# Designing a minibinder for a YaeF/YiiX amidase

The target is a permuted papain-like amidase enzyme (YaeF/YiiX, C92 family) from Acetoanaerobium.

Target sequence: MKQQYIYLVFTKTGTWLSRTLNFFENSDYIHVSLGLDNPLNNLYSFGRTNPSNPFSGGFVVEDLSEGIYKRFEDTSLCIYRLKVTEKQYYILRKKISPFIISKHSYRYNFIGLFGLWFNLPVNRSFHFFCSQFVSLALTQAGIYRPQKAFGLIKPCDLLQIKALELVYKGTIKSYINEKSYAIEA

Starting binder: NNMSTNDTPEEWAQVERVIRKLARKIVKFERKHPEEGAEYLRIYKARMFKADWDYVMEQVEKARQ

Folding the sequences together gives this model.
């Protein structure tokens, strides 16, 4: 039977997006994204949509070697993989598709971040923060069973998934160099 | 509003609860750090729909009195 994996990609403090506000308490991780095929590119999440505008926010398709991550190569990175069935993978891909197709209809759930401070979940149609999106997508695919309302799920809660397998821990710069070296060798 | 938000009554109730608590936090900060209050407001304002922010300021004005 072929092994099918998906990836959860976590970044720590060091990005300018949440430098002045701590919505995730004293957690080391401030951002999480979902990779379907690999942990490098086509990472799905909610975050800054315009790297030059700190107040932009919505659905994003990220590449660790490009954009905001290239500007902050010393950012701490942790990549996990999670074994899934072919059916779960198919459902997950189907659940992400509307976000890709209609990405301009989605906005970052800023009120929901403030809700985290007060332990008050905020569920607004077309509004998500990173861990809210990832947890919802994983739940709808039958991969994750939430222990809280989606509006209260933080990146550190997703780290509690027992089946996670560590793939990489280090800086973004070191990860990119490792991939380049492996290709050349 | 300049961004279309079609909240159901239940969704707005969630937003409203958060905004009321945020307004109290803003007033508390202003009273502790009067010289920094305006910058604090700018940071929050930049991250909201206009309609949500207008409600925040309504609640802040009530709490200031």
């Amino acid at each position: 039977m072929k092994q099918q994996y998906i990836y959860l990609v976590f970044t720590k403090t060091g990005t300018w997006l949440s430098r002045t506000l701590n919505f995730f308490e004293n957690s080391d991780y401030i951002h999480v994204s979902l990779g379907l095929d690999n942990p490098l590119n086509n990472l799905y999440s909610f975050g800054r949509t315009n790297p030059s505008n700190p107040f932009s926010g919505g659905f994003v398709v990220e590449d660790l070697s490009e954009g905001i991550y290239k500007r902050f190569e010393d950012t701490s990175l942790c990549i996990y993989r999670l074994k899934v069935t072919e059916k779960q993978y198919y459902i997950l891909r189907k659940k992400i598709s509307p976000f890709i197709i209609s990405k301009h209809s989605y906005r970052y759930n800023f009120i929901g971040l403030f809700g985290l401070w007060f332990n008050l979940p905020v569920n607004r149609s077309f509004h998500f923060f990173c861990s809210q999106f990832v947890s919802l997508a994983l739940t709808q695919a039958g991969i994750y069973r939430p222990q809280k309302a989606f509006g209260l799920i933080k990146p550190c809660d997703l780290l509690q998934i027992k089946a996670l397998e560590l793939v990489y821990k280090g800086t973004i710069k070191s990860y990119i160099n490792e991939k380049s070296y492996a290709i050349e060798a | 509003n300049n961004m279309s938000t079609n909240d159901t009554p239940e969704e707005w109730a969630q937003v409203e609860r958060v905004i009321r608590k945020l307004a109290r936090k803003i007033v508390k900060f202003e009273r502790k750090h009067p010289e920094e209050g305006a910058e604090y407001l700018r940071i929050y304002k930049a991250r909201m729909f206009k309609a949500d922010w207008d409600y925040v300021m309504e609640q802040v004005e009530k709490a200031r009195q």

All structures and outcomes here are computed predictions, untested by experiment.

## 1. K21E

Problem: The reference, meaning the best design so far, begins as the starting binder. Its Lys21, in helix 1, lies against target Phe118 and Leu120. What does K21E do?

Solution: The modelled interface deteriorates. Glu21 keeps only Leu120, and the binder shifts, losing contact between its Val18 and target Ile111. Glutamate's shorter, charged side chain may cover this hydrophobic patch poorly.

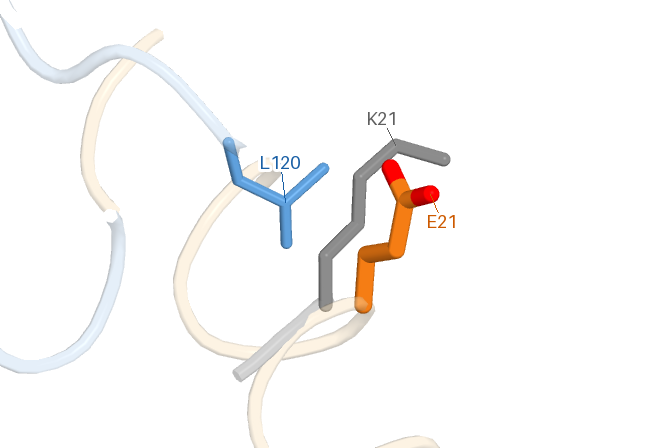
K21E near target Leu120, with the old binder laid onto the new pose; old side chains are gray, new ones orange and target residues blue. Dashes in these pictures mark polar contacts in a single prediction; only those that persist from model to model count as bonds in the text.

## 2. M3S

Problem: Binder Met3, in the opening loop, only grazes target Arg107. Does M3S matter?

Solution: The modelled interface deteriorates sharply. Ser3 makes no lasting contact, and the binder moves, separating its Gln14 from target Val122 and Asn123. Methionine's faint contact does not explain so large an effect.

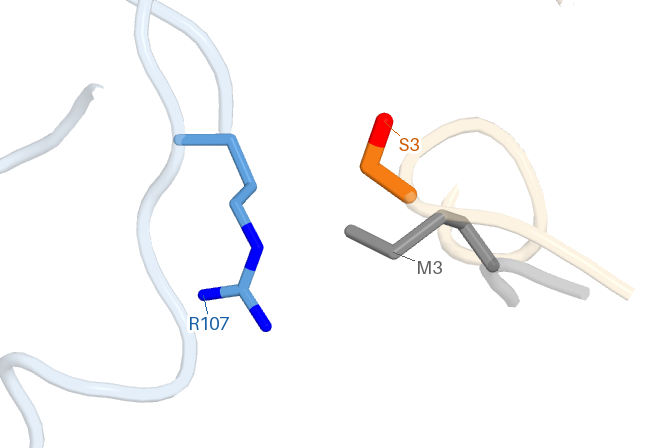
M3S beside target Arg107.

## 3. E11Y+M48F

Problem: Binder Glu11, in helix 1, touches target Arg124 and hydrogen-bonds to the Ser125 backbone, while loop residue Met48 meets target Ile111. How does E11Y+M48F fare?

Solution: The modelled interface deteriorates severely, and the binder cannot be placed reliably. Either aromatic ring might crowd its site.

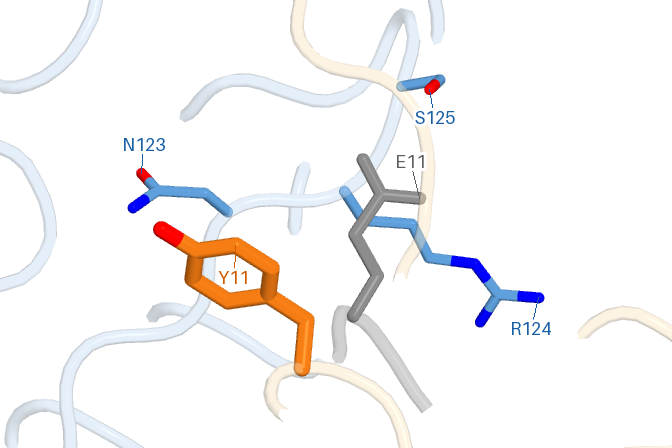
E11Y with target Asn123, Arg124 and Ser125.

## 4. K25S

Problem: Binder Lys25, in helix 1, rests against target Trp117 and Phe118. What follows from K25S?

Solution: The modelled interface improves, and this variant becomes the reference. Ser25 just brushes Phe118, and binder Tyr44 leaves target Leu21. Added contact cannot explain the gain; removing a long, charged chain from beside aromatic rings may help.

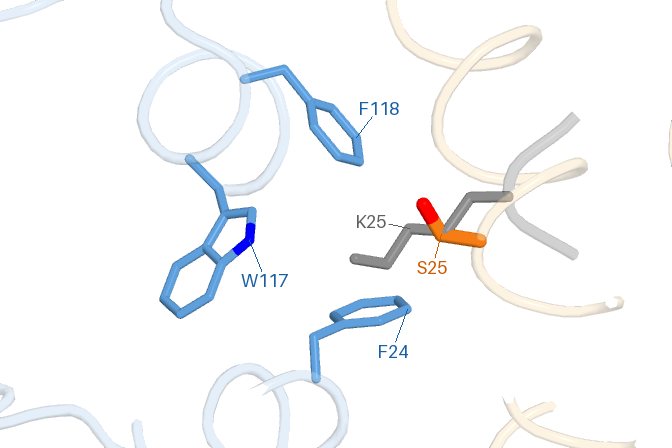
K25S with target Phe24, Trp117 and Phe118.

## 5. F29S+R42W

Problem: Binder Phe29, in helix 1, contacts target Phe23, and Arg42, in helix 2, skims target Phe55. What comes of F29S+R42W?

Solution: The modelled interface deteriorates. Trp42 settles against Phe55, but Ser29 loses its hold and binder Ile19 leaves target Ile111. The lost hydrophobic contacts may outweigh the new one.

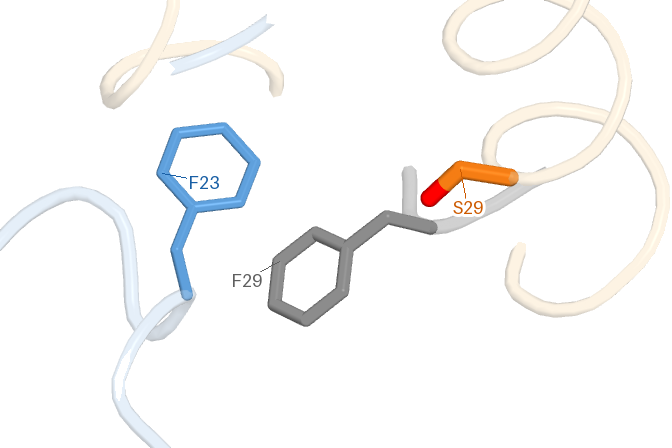
F29S beside target Phe23.

## 6. D7S+V18I

Problem: Binder Asp7, in the opening loop, forms a salt bridge with target Arg124. Val18, in helix 1, nestles among target Ile111, Phe114, Gly115, Leu120 and Val122. What about D7S+V18I?

Solution: The modelled interface deteriorates greatly, leaving the binder's position uncertain. Serine cannot form the salt bridge, and isoleucine may overfill a snug site; either could be responsible.

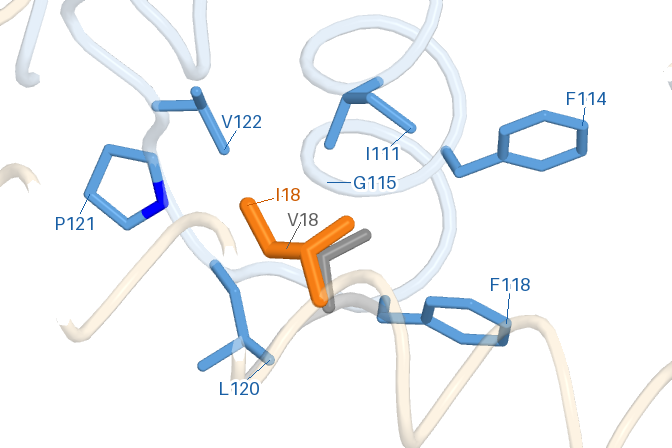
V18I laid onto the earlier design's pose, among target Ile111, Phe114, Gly115, Phe118, Leu120, Pro121 and Val122.

## 7. D7Y+Y40N

Problem: Binder Asp7 pairs with target Arg124, while Tyr40, in helix 2, touches target Thr20 and Phe23. How does D7Y+Y40N compare?

Solution: A large deterioration of the modelled interface follows. Tyr7 touches and hydrogen-bonds to Arg124, and Asn40 retains only Thr20. The missing charge pair is a plausible cause, though the changes are not separated.

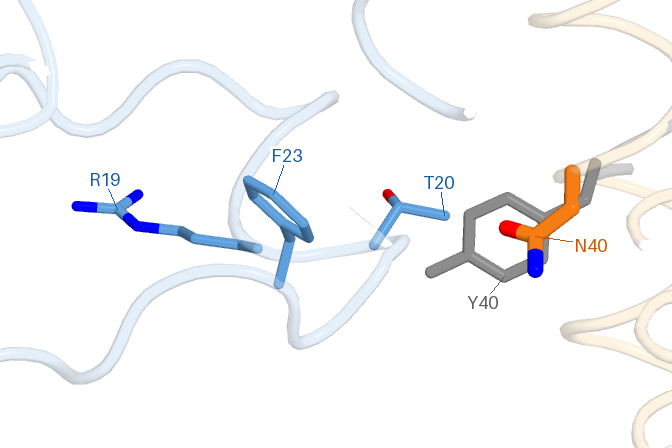
Y40N with target Arg19, Thr20 and Phe23.

## 8. R17I+I26A

Problem: In binder helix 1, Arg17 leans on target Leu120 and Ile26 lightly touches target Phe23. What does R17I+I26A bring?

Solution: The modelled interface deteriorates markedly. Ile17 scarcely reaches Leu120, Ala26 has no stable partner, and binder Tyr44 and Met48 leave target Phe110. Shortening these side chains may loosen the wider hydrophobic fit.

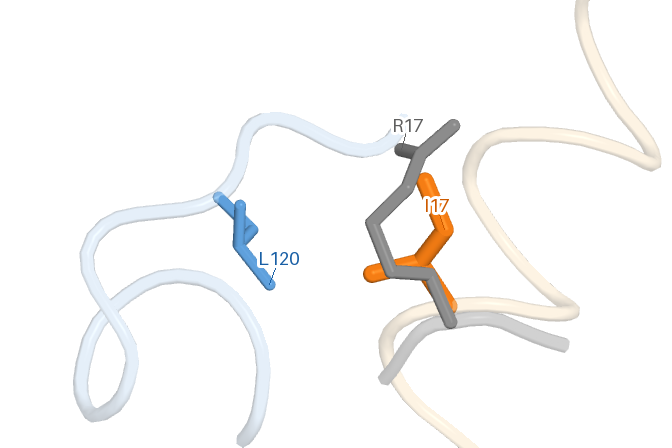
R17I beside target Leu120.

## 9. Y40E+V56F

Problem: Binder Tyr40 contacts target Thr20 and Phe23, whereas Val56, in helix 3, has no regular target contact. What happens with Y40E+V56F?

Solution: The modelled interface improves, making this the reference. Glu40 only grazes Thr20, and Phe56 stays off the target, so the contacts offer little explanation. Glutamate might suit the nearby target Arg19, or phenylalanine might steady the binder's fold.

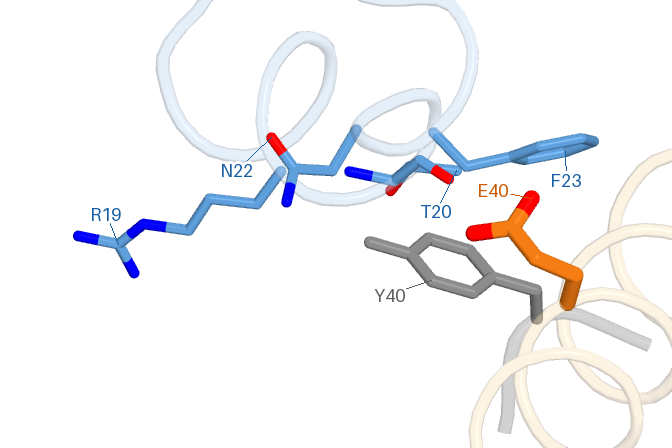
Y40E with target Arg19, Thr20, Asn22 and Phe23.

## 10. E11S+Y44H

Problem: Binder Glu11 touches target Arg124 and hydrogen-bonds to Ser125; Tyr44, in helix 2, meets target Phe110 and Phe114. What is the effect of E11S+Y44H?

Solution: The modelled interface deteriorates steeply. Ser11 bonds to the target's Asn123 backbone instead, and His44 keeps only Phe114. Binder Met48 also leaves Phe110, and Asp7 loses its salt bridge. Both the aromatic patch and the Arg124 site appear weakened.

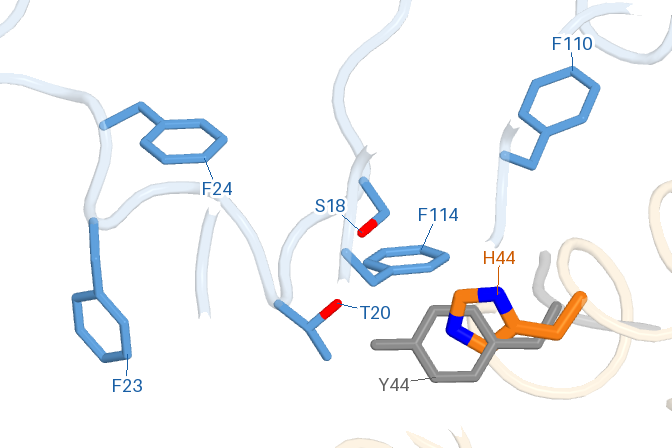
Y44H with target Ser18, Thr20, Phe23, Phe24, Phe110 and Phe114.

## 11. D7N+L22A

Problem: Binder Asp7 pairs with target Arg124, and Leu22, in helix 1, sits against target Phe114. How does D7N+L22A do?

Solution: The modelled interface deteriorates. Ala22 still reaches Phe114, but Asn7 hardly meets Arg124, and binder Glu11 loses Arg124 and Ser125. Asparagine resembles aspartate without the charge, which suggests that charge matters, although alanine's smaller surface may contribute.

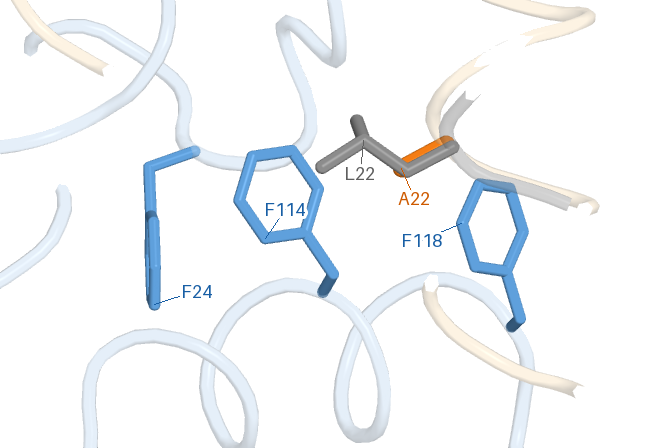
L22A with target Phe24, Phe114 and Phe118.

## 12. K21A+R47I

Problem: Binder Lys21 touches target Phe118 and Leu120; Arg47, in helix 2, lies against target Phe55 and Phe110. Where does K21A+R47I lead?

Solution: The modelled interface is about the same, so the reference stays. Ala21 keeps Phe118, and Ile47 adds target Phe114 to arginine's partners, while binder Tyr44 and Met48 lose Phe110. Gains and losses may cancel.

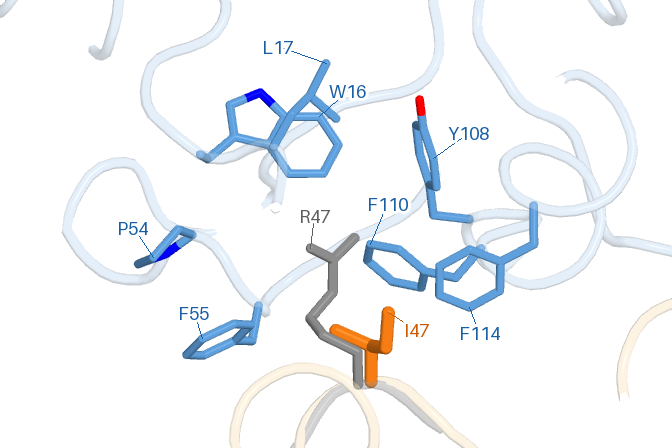
R47I with target Trp16, Leu17, Pro54, Phe55, Tyr108, Phe110 and Phe114.

## 13. E11V

Problem: Binder Glu11 contacts target Arg124 and hydrogen-bonds to Ser125. What does E11V do alone?

Solution: The modelled interface holds level, and the change is not kept. Val11 rests against target Asn123 and Arg124, while binder Glu40 gains a hydrogen bond to the target's Arg19 backbone. These contacts apparently offset the lost Ser125 bonds.

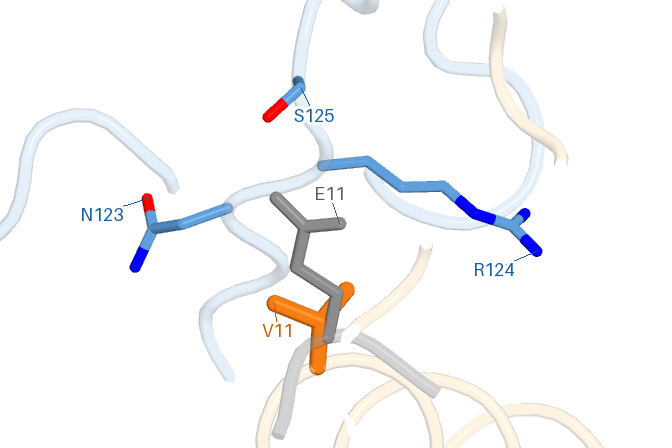
E11V with target Asn123, Arg124 and Ser125.

## 14. R47Y+F49Y

Problem: Binder Arg47 meets target Phe55 and Phe110, and loop residue Phe49 touches target Arg107 and His127. What results from R47Y+F49Y?

Solution: Little changes in the modelled interface's standing, and the reference remains. Tyr47 keeps Phe110 and hydrogen-bonds to target Arg48; Tyr49 contacts Arg124 and hydrogen-bonds to His127. Losing Phe55 and Arg107 may balance these gains.

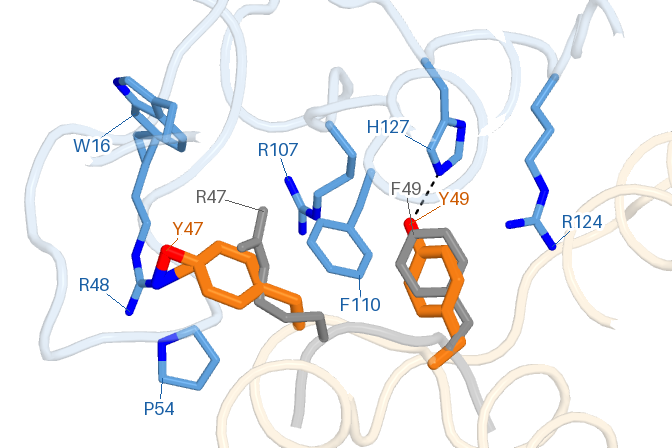
R47Y+F49Y with target Trp16, Arg48, Pro54, Arg107, Phe110, Arg124 and His127.

## 15. D7Y+K21W

Problem: Binder Asp7 pairs with target Arg124, and Lys21 spans target Phe118 and Leu120. How does D7Y+K21W turn out?

Solution: The modelled interface deteriorates heavily. Tyr7 again hydrogen-bonds to Arg124, while Trp21 keeps only Phe118. Every variant lacking Asp7 has fared worse, which implicates the salt bridge, though each carried a second change.

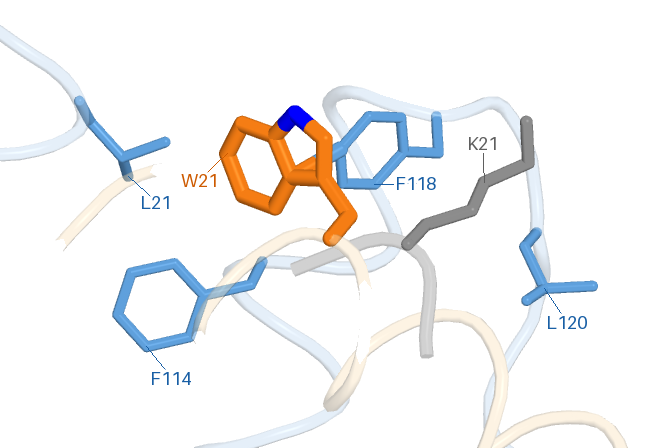
K21W with target Leu21, Phe114, Phe118 and Leu120.

## 16. L22I+R47K

Problem: Binder Leu22 contacts target Phe114, and Arg47 contacts target Phe55 and Phe110. Does L22I+R47K make a difference?

Solution: The modelled interface is essentially unchanged, and neither change is kept. Both residues retain their partners, with Lys47 also reaching target Trp16 and hydrogen-bonding to the Pro54 backbone. Similar side chains seem interchangeable here.

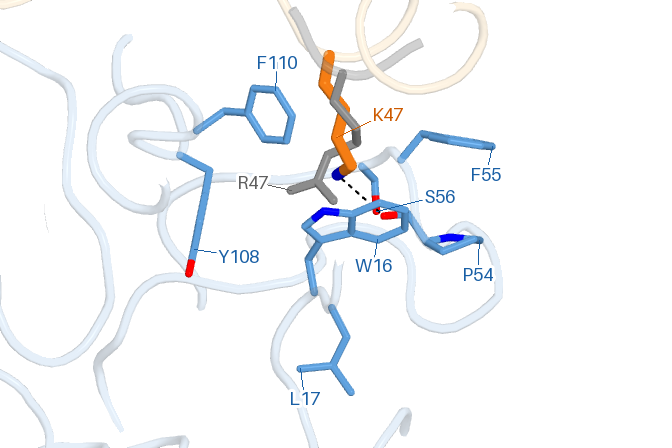
R47K with target Trp16, Leu17, Pro54, Phe55, Ser56, Tyr108 and Phe110.

## 17. E11V+F49Y

Problem: Binder Glu11 engages target Arg124 and Ser125, and Phe49 engages target Arg107 and His127. What does E11V+F49Y yield?

Solution: The modelled interface improves, and this variant becomes the reference. Val11 lies against Asn123 and Arg124, while Tyr49 touches Arg124 and hydrogen-bonds to His127. Since E11V alone was neutral, tyrosine's added hydroxyl probably tips the balance, at least alongside valine.

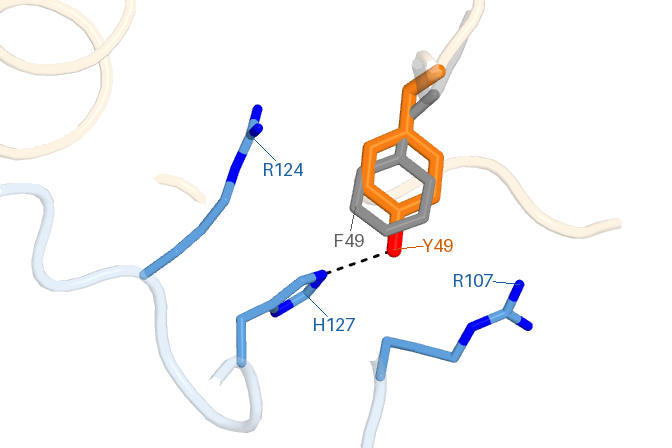
F49Y with target Arg107, Arg124 and His127.

## What this target wants

The best design carries E11V+K25S+Y40E+F49Y+V56F. Its modelled interface is confidently placed and greatly improved over the start.

Final binder: NNMSTNDTPEVWAQVERVIRKLARSIVKFERKHPEEGAEELRIYKARMYKADWDYFMEQVEKARQ

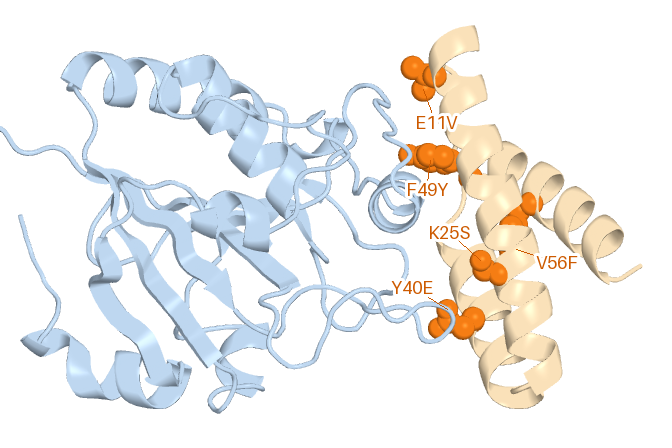
The final complex, with the target pale blue, the binder pale orange and side chains that differ from the start as orange spheres.

The predictions favor a hydrophobic centre. Binder Val18, Ile19, Leu22, Tyr44 and Met48 cover the patch formed by target Phe110, Ile111 and Phe114, while the long chain of binder Lys21 reaches target Phe118 and Leu120. A small serine is preferred to lysine at binder position 25. Position 47 appears flexible, accepting isoleucine, tyrosine or lysine in paired changes.

Around target Arg124, the predictions favor salt bridges from binder Asp7 and Asp52, together with Val11 and a Tyr49 that hydrogen-bonds to target His127. At the other edge, binder Glu40 and Tyr44 hydrogen-bond to target Ser18 and Thr20 in the final model, though Glu40's benefit is never separated from that of Phe56.

The predictions disfavor glutamate at binder position 21 and serine in place of Met3. With less certainty, because the changes came in pairs, they also argue against removing Asp7's charge, enlarging Val18 or Met48, and shrinking Arg17, Ile26, Phe29 or Tyr44.